# A minibinder on a MarR-type helix-turn-helix protein

Our starting design is a 66-residue minibinder that meets its target with an opening loop, a first and second helix, and the stretch leading into a third. The target is an HTH MarR-type domain-containing protein from Actinomycetes.

Target: MTSPGPADTAAELADALTRAMKRIRRRTMQRLEPYGITPAQARALRTLAHAPGCESAETMRLSELAERLRIAPRSATTVVDALEEAGLVARTPDPADRRAVRLVLTTAGHGALERISQVRHEVAQQYFGPVSPAEQDSLLRALRHAEEAYEAGTTP

Starting binder: PPAFSELDLDDFEWFAEKVAREEGDDDSLREVARRFLKKNFGSDSLLDDLVAQLRREGVGADLPDD

The two are predicted to dock like this:
Amino acid sequence: MTSPGPADTAAELADALTRAMKRIRRRTMQRLEPYGITPAQARALRTLAHAPGCESAETMRLSELAERLRIAPRSATTVVDALEEAGLVARTPDPADRRAVRLVLTTAGHGALERISQVRHEVAQQYFGPVSPAEQDSLLRALRHAEEAYEAGTTP
Amino acid sequence: PPAFSELDLDDFEWFAEKVAREEGDDDSLREVARRFLKKNFGSDSLLDDLVAQLRREGVGADLPDD
Repeated sequence: MTSPGPADTAAELADALTRAMKRIRRRTMQRLEPYGITPAQARALRTLAHAPGCESAETMRLSELAERLRIAPRSATTVVDALEEAGLVARTPDPADRRAVRLVLTTAGHGALERISQVRHEVAQQYFGPVSPAEQDSLLRALRHAEEAYEAGTTP
Repeated sequence: PPAFSELDLDDFEWFAEKVAREEGDDDSLREVARRFLKKNFGSDSLLDDLVAQLRREGVGADLPDD
């Protein structure tokens, strides 16, 4: 039996992380289906809720949502239309620019986010259930270390 | 920027696999893409964009054209 070398292990780890992410996401989406929440809606809602640091809750421009999702503005419009039809998001005029649209989470939208978060938590716990808490902590620290090094090496 | 994210395309791939498993392989790439958009985006207005992107990325290549 041969142990993989460092370069081989990193490639295997990348593959394993990809599989884990796909399984957790797909299972989460499967469990959200009865609530009428689609994958694109869930990503958009989470993006709208993601406020930098501890800033006050603020609205997000539709253009900013498209940028954060890394999709064309017309695609973001389609997702927002679906969210508004579902009652999860409301459009409001931007007081600083009458041609701009700001997006606000409704009460139902906040409820959907809580459900998405809870389902993702449960799915992740099931996926990592066979992995001891100590091993989970060690894995998390290793991933955080890699991310910190990546951020330190990135030039603006 | 592309019309669809990598996650959107993975969602499509999973959707197409489920359709094939549950209903058989008769639908074309375009037919599956239309169903995906109606279900997941509420309209098929981006159908041409999705099909073009799927072809560029090689997603759904096993599905027939037409």

Every structure and every shift in binding described here comes from computation, not experiment.

The binder's opening loop lies along the target's Ile71, Ala72 and Ser75. Its first helix presents Asp8, Asp10, Asp11 and Glu17 to a basic patch formed by the target's Lys22, Arg25, Arg26 and Arg43. From the second helix, Phe41 rests on the target's Ala40, Thr78 and Val79.

Each candidate carries one or more replacements in the binder and is compared with the parent, the best design up to that point.

## The terminal loops

We begin with Ala3Met, in the opening loop, which gives a predicted gain. Alanine offers only a backbone hydrogen bond to the target's Ser75. Methionine keeps that bond and lays its flexible side chain against the target's Arg74 and Ser75. The added packing probably accounts for the gain, and this candidate becomes the parent.

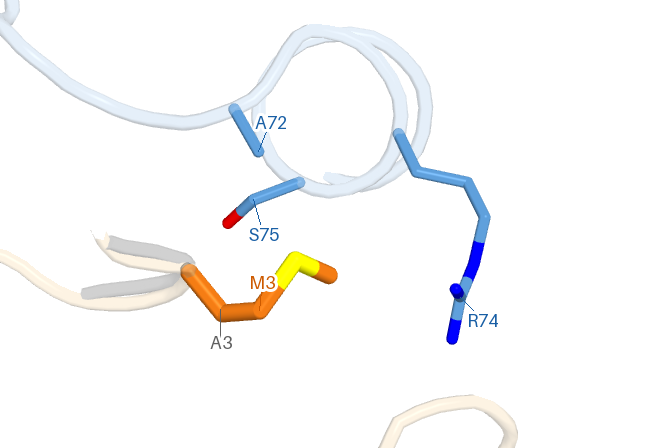
Ala3Met beside the target's Ala72, Arg74 and Ser75, with the old side chain gray, the new one orange and target residues blue. Only one of the repeated predictions is pictured each time, with dashes for its possible hydrogen bonds; the text goes by what most predictions agree on, which may be fewer bonds.

With Pro64Leu, in the tail, predicted binding is essentially unchanged. Neither proline nor leucine makes a lasting contact with the target, so the parent keeps its proline.

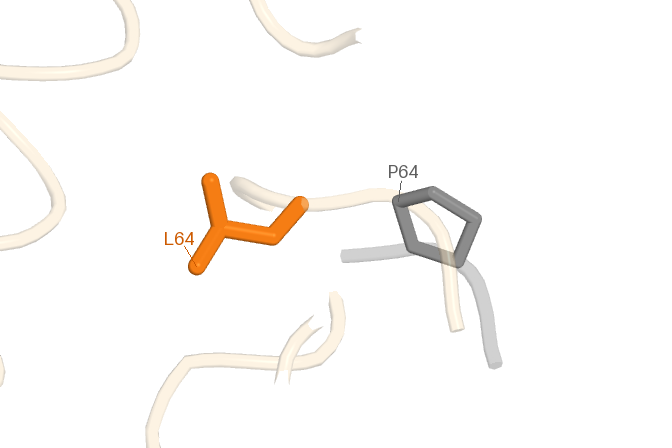
Pro64Leu, with the old binder laid onto the new pose and no target residue near enough to draw.

## The first helix and its surroundings

Asp11Gln, in the first helix, brings a large predicted loss. The aspartate forms salt bridges with the target's Arg25 and Arg43 and sits against its Pro39. Glutamine is longer and neutral, and the candidate cannot be placed on the target reliably. A negative charge between these arginines appears to matter, and we keep it.

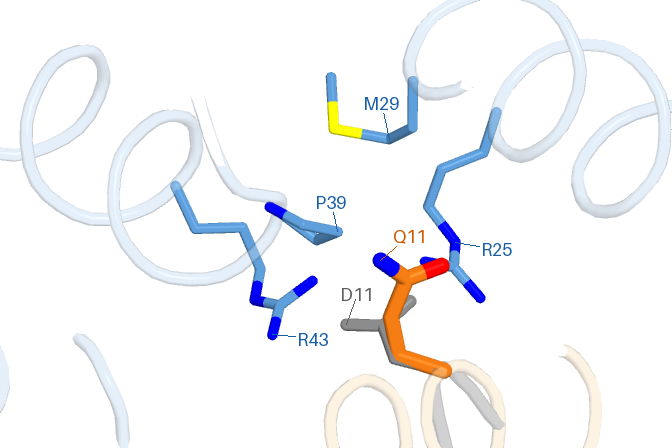
Asp11Gln, laid onto the parent's pose, with the target's Arg25, Met29, Pro39 and Arg43.

Next come Met3Tyr, Asp11Glu, Phe15Tyr and Asn40Tyr together, and computed binding goes down sharply. Tyr3 keeps the backbone bond to the target's Ser75, but its packing shifts to Ala72 and Arg74. Glu11 reaches the target's Met29 and still pairs with Arg43, but loses Arg25. Position 15, in the first helix, stays clear of the target.

In the second helix, Tyr40 adds packing on the target's Met29, Thr38 and Pro39, while the binder's Phe41 slips off Thr78. The missing salt bridge may contribute, but we cannot separate these replacements, and none is kept.

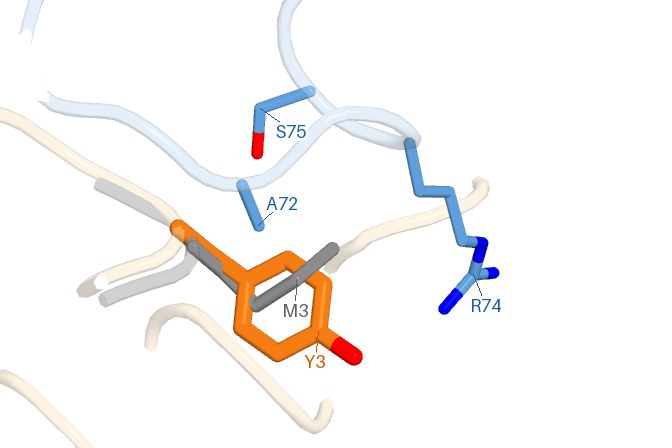
Met3Tyr with the target's Ala72, Arg74 and Ser75.

Combining Pro1Glu, Asp10Gln, Glu13Gln and Leu46Tyr produces a large predicted loss. At the binder's tip, Glu1 lies on the target's Arg70 and Ile71, where proline covered Ile71 and Ala72. Gln10 still touches the target's Lys22, but trades salt bridges with Lys22, Arg25 and Arg26 for a hydrogen bond to Arg25. Position 13 loses a faint contact with that same Arg26.

In the loop after the second helix, Tyr46 retains the target's Arg74 but leaves Ser75 and Thr78. Lost charge and lost packing are both plausible causes, and the parent stands.

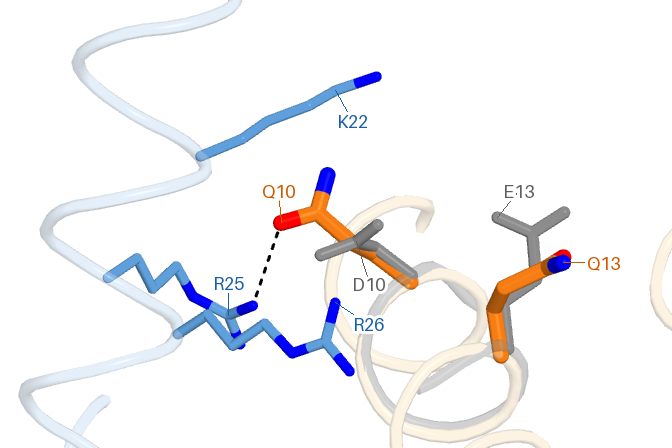
Asp10Gln and Glu13Gln facing the target's Lys22, Arg25 and Arg26.

## Around the target's Glu33 and Thr78

Lys18Arg, further along the first helix, leaves predicted binding about the same. Either side chain pairs with the target's Glu33, although with arginine present the binder's Lys39 loses its own bridge to that glutamate. Lys18 stays.

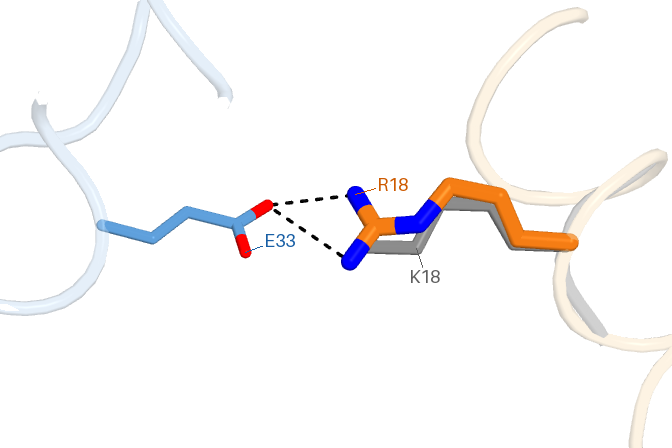
Lys18Arg beside the target's Glu33.

For Lys39Asn, in the second helix, there is no clear change in computed binding. The short, neutral asparagine gives up the salt bridge with the target's Glu33 and only grazes its Thr38. That bridge seems dispensable, perhaps because exposed ion pairs compete with water. The parent is retained.

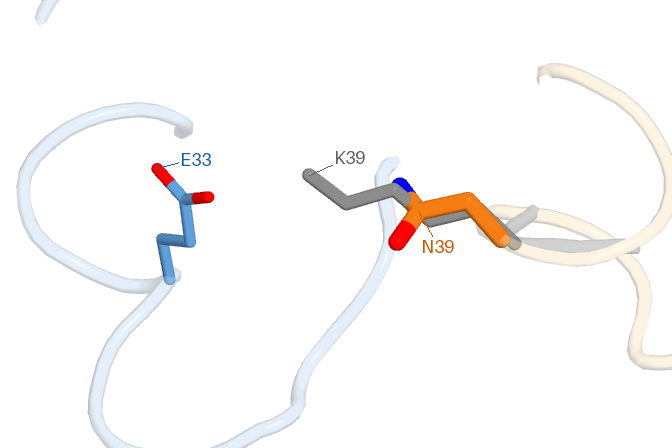
Lys39Asn beside the target's Glu33.

Phe41Tyr, in the same helix, yields neither a predicted gain nor a loss. Both rings sit on the target's Ala40, Thr78 and Val79. The added hydroxyl seems to be tolerated without contributing, and we do not adopt it.

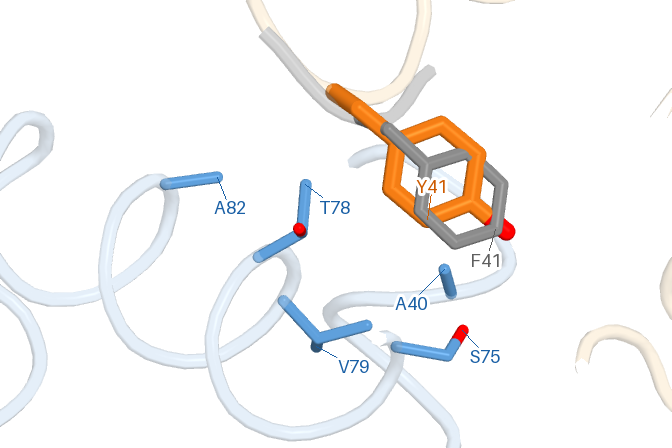
Phe41Tyr among the target's Ala40, Ser75, Thr78, Val79 and Ala82.

Back at position 39, predicted binding holds level with Lys39Arg. Arginine preserves the charge and the bridge to the target's Glu33. Since asparagine does about as well, this position apparently has little need for a positive charge. The parent stays.

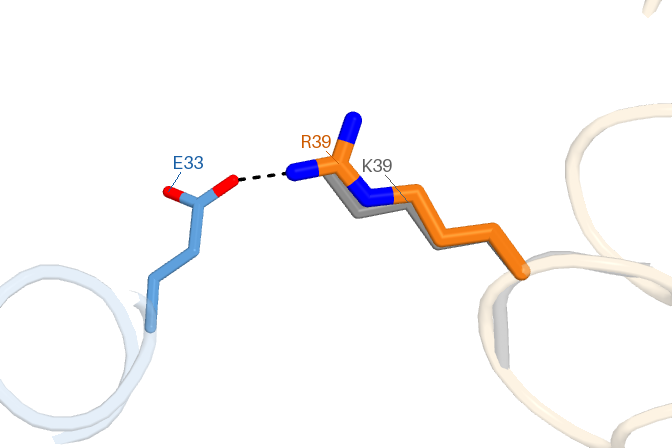
Lys39Arg beside the target's Glu33.

## From the target's Ile71 to Arg43

Computed binding goes down steeply with Phe4Ala, in the opening loop. Phenylalanine only brushes the target's Ile71 and Ser75, yet without it no dependable binding arrangement emerges. Such light contacts do not explain the result, though the ring might support the loop's shape. Phe4 remains.

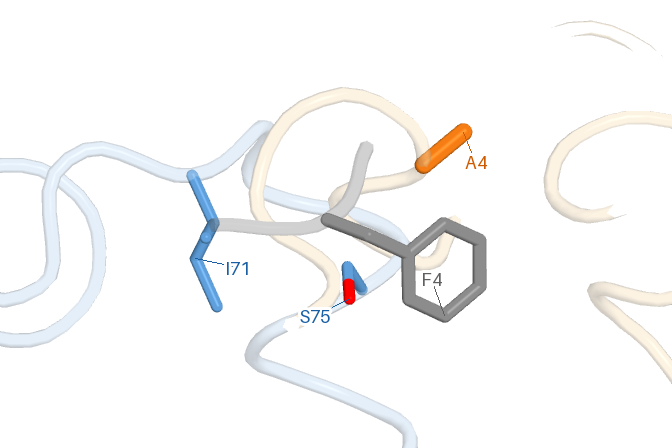
Phe4Ala, laid onto the parent's pose, with the target's Ile71 and Ser75.

Asp8Glu, early in the first helix, results in a large predicted loss. Both acids form a salt bridge with the target's Arg43, so the contacts offer no explanation. Possibly the extra methylene fits poorly here. We keep aspartate, and note that preserving charge does not guarantee a harmless replacement.

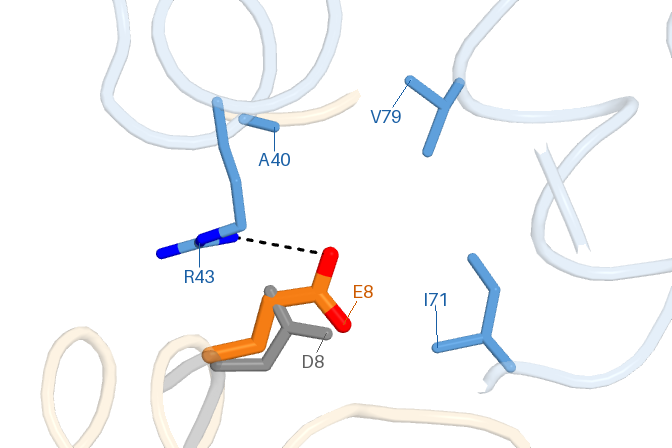
Asp8Glu with the target's Ala40, Arg43, Ile71 and Val79.

With Asp11Ala, predicted binding is reduced. Alanine cannot pair with the target's Arg25 or Arg43 and hardly reaches its Pro39. The binder's Asp8 also loses Arg43 and its Asp10 loses the bridge to Lys22, while its Glu13 picks up Arg26. Asp11 may therefore help position its neighbours, and it stays. The contacts do not say why alanine costs less than glutamine.

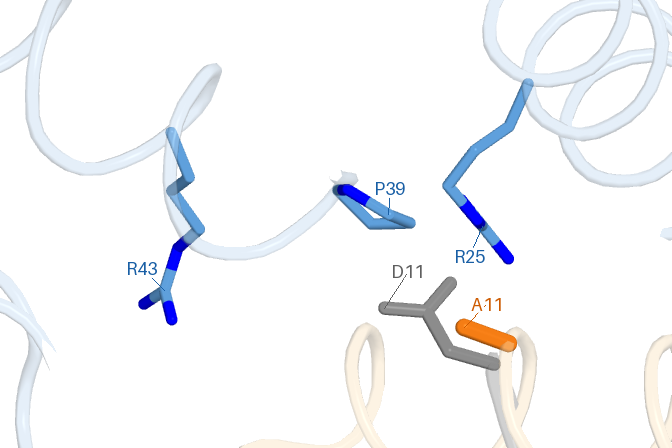
Asp11Ala with the target's Arg25, Pro39 and Arg43.

## Across the first and second helices

Now we combine Leu7Glu, Glu13Ala, Lys39Tyr and Asp62Tyr, and predicted binding is improved. In the first helix, Glu7 lies against the target's Arg25 and Arg43 as leucine did, and Ala13 drops the faint contact with Arg26. Position 62, in the tail, remains away from the interface.

Tyr39 exchanges the bridge to the target's Glu33 for packing on its Thr38 and Pro39. Next door, the binder's Asn40 now rests on the target's Ala40 and hydrogen-bonds to its backbone, while the binder's Glu17 loses its bridge to Arg26. A closer fit of the second helix could explain the gain, but no single replacement can claim it. All four pass into the new parent.

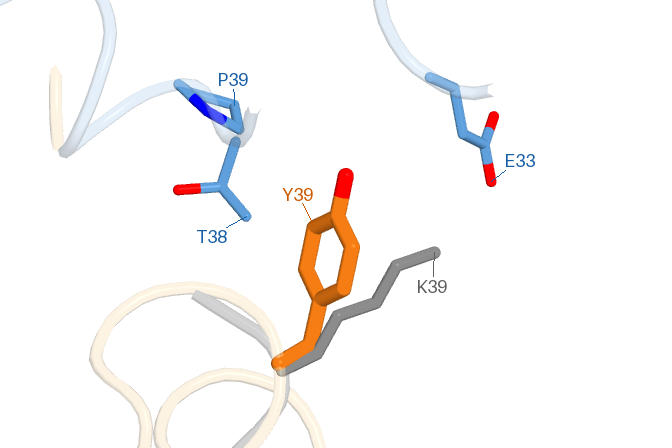
Lys39Tyr with the target's Glu33, Thr38 and Pro39.

On that parent, Phe41Leu makes computed binding go up. Leucine keeps the packing on the target's Thr78 and Val79 but no longer covers its Ala40, and the bridge from the binder's Glu17 to Arg26 returns. Both aromatic rings are tolerated here, but a smaller branched side chain may let the binder settle better. This becomes the parent.

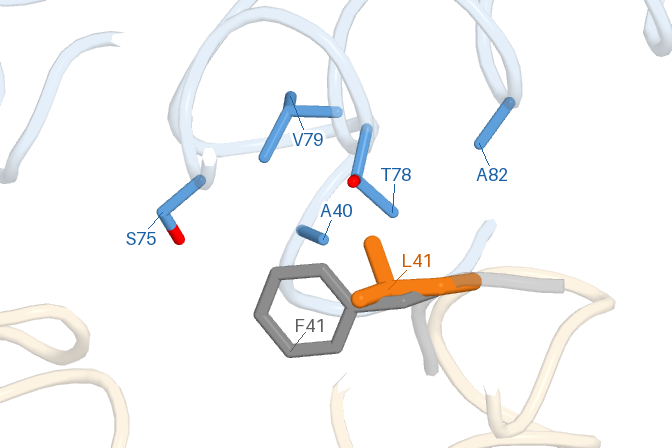
Phe41Leu among the target's Ala40, Ser75, Thr78, Val79 and Ala82.

Pro1Lys, Asp10Asn, Asp11Ser and Leu41Arg together cause a large predicted loss, and the candidate finds no trustworthy position on the target. In the parent, Pro1 covers the target's Ile71 and Ala72, the aspartates engage its Arg25, Arg26 and Arg43, and Leu41 sits on its Thr78 and Val79. Removing acids and adding positive charge probably suits this basic surface poorly, and arginine is an awkward substitute for nonpolar packing. We cannot apportion the loss, and nothing carries forward.

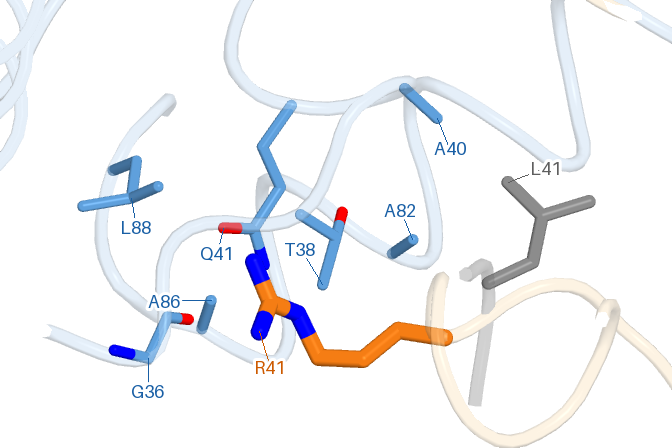
Leu41Arg, laid onto the parent's pose, with target residues including Thr38, Ala40, Gln41 and Ala82.

Under Glu7Lys, predicted binding is effectively unchanged. Glu7 lies against the target's Arg43 and makes a backbone hydrogen bond with it, while lysine keeps only the packing. Neither forms a salt bridge, which may be why reversing the charge matters so little. Glu7 stays.

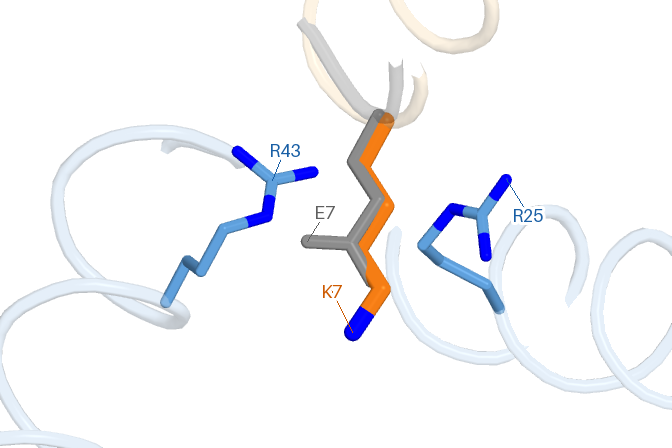
Glu7Lys beside the target's Arg25 and Arg43.

## What this target wants

The best design overall carries Ala3Met, Leu7Glu, Glu13Ala, Lys39Tyr, Phe41Leu and Asp62Tyr. Its predicted binding is greatly improved over the start, and its interface is modelled with confidence.

Final binder: PPMFSEEDLDDFAWFAEKVAREEGDDDSLREVARRFLKYNLGSDSLLDDLVAQLRREGVGAYLPDD

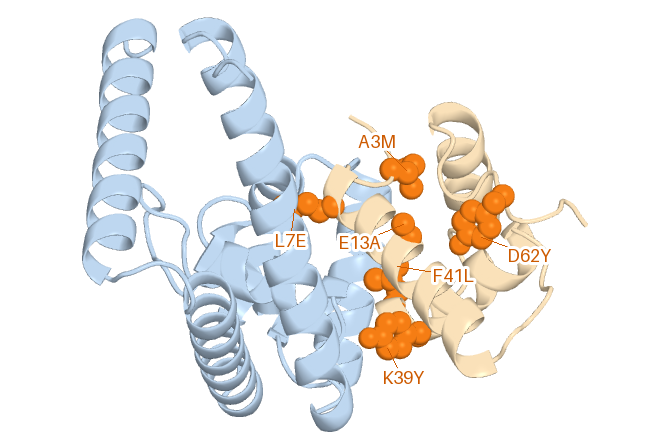
The final complex, with the target pale blue, the binder pale orange and side chains that differ from the start as orange spheres.

The predictions favor short acids on the binder's first helix: Asp8 against the target's Arg43, and Asp11 between its Arg25 and Arg43. Asp10, facing the target's Arg25 and Arg26, also looks worth keeping, though it is only replaced in combinations.

Around these acids they favor nonpolar packing: Met3 along the target's Arg74 and Ser75, the ring of Phe4 in the opening loop, and a compact Leu41 on the target's Thr78 and Val79. Tyr39 on the target's Pro39 fits this pattern, although its own contribution is not isolated. The charge at binder positions 7 and 39 appears to matter little, as does the choice of proline or leucine at 64.

The modelled results argue against lengthening Asp8, neutralizing Asp11, trimming Phe4 to alanine, or swapping several interface residues at once for a more positive surface.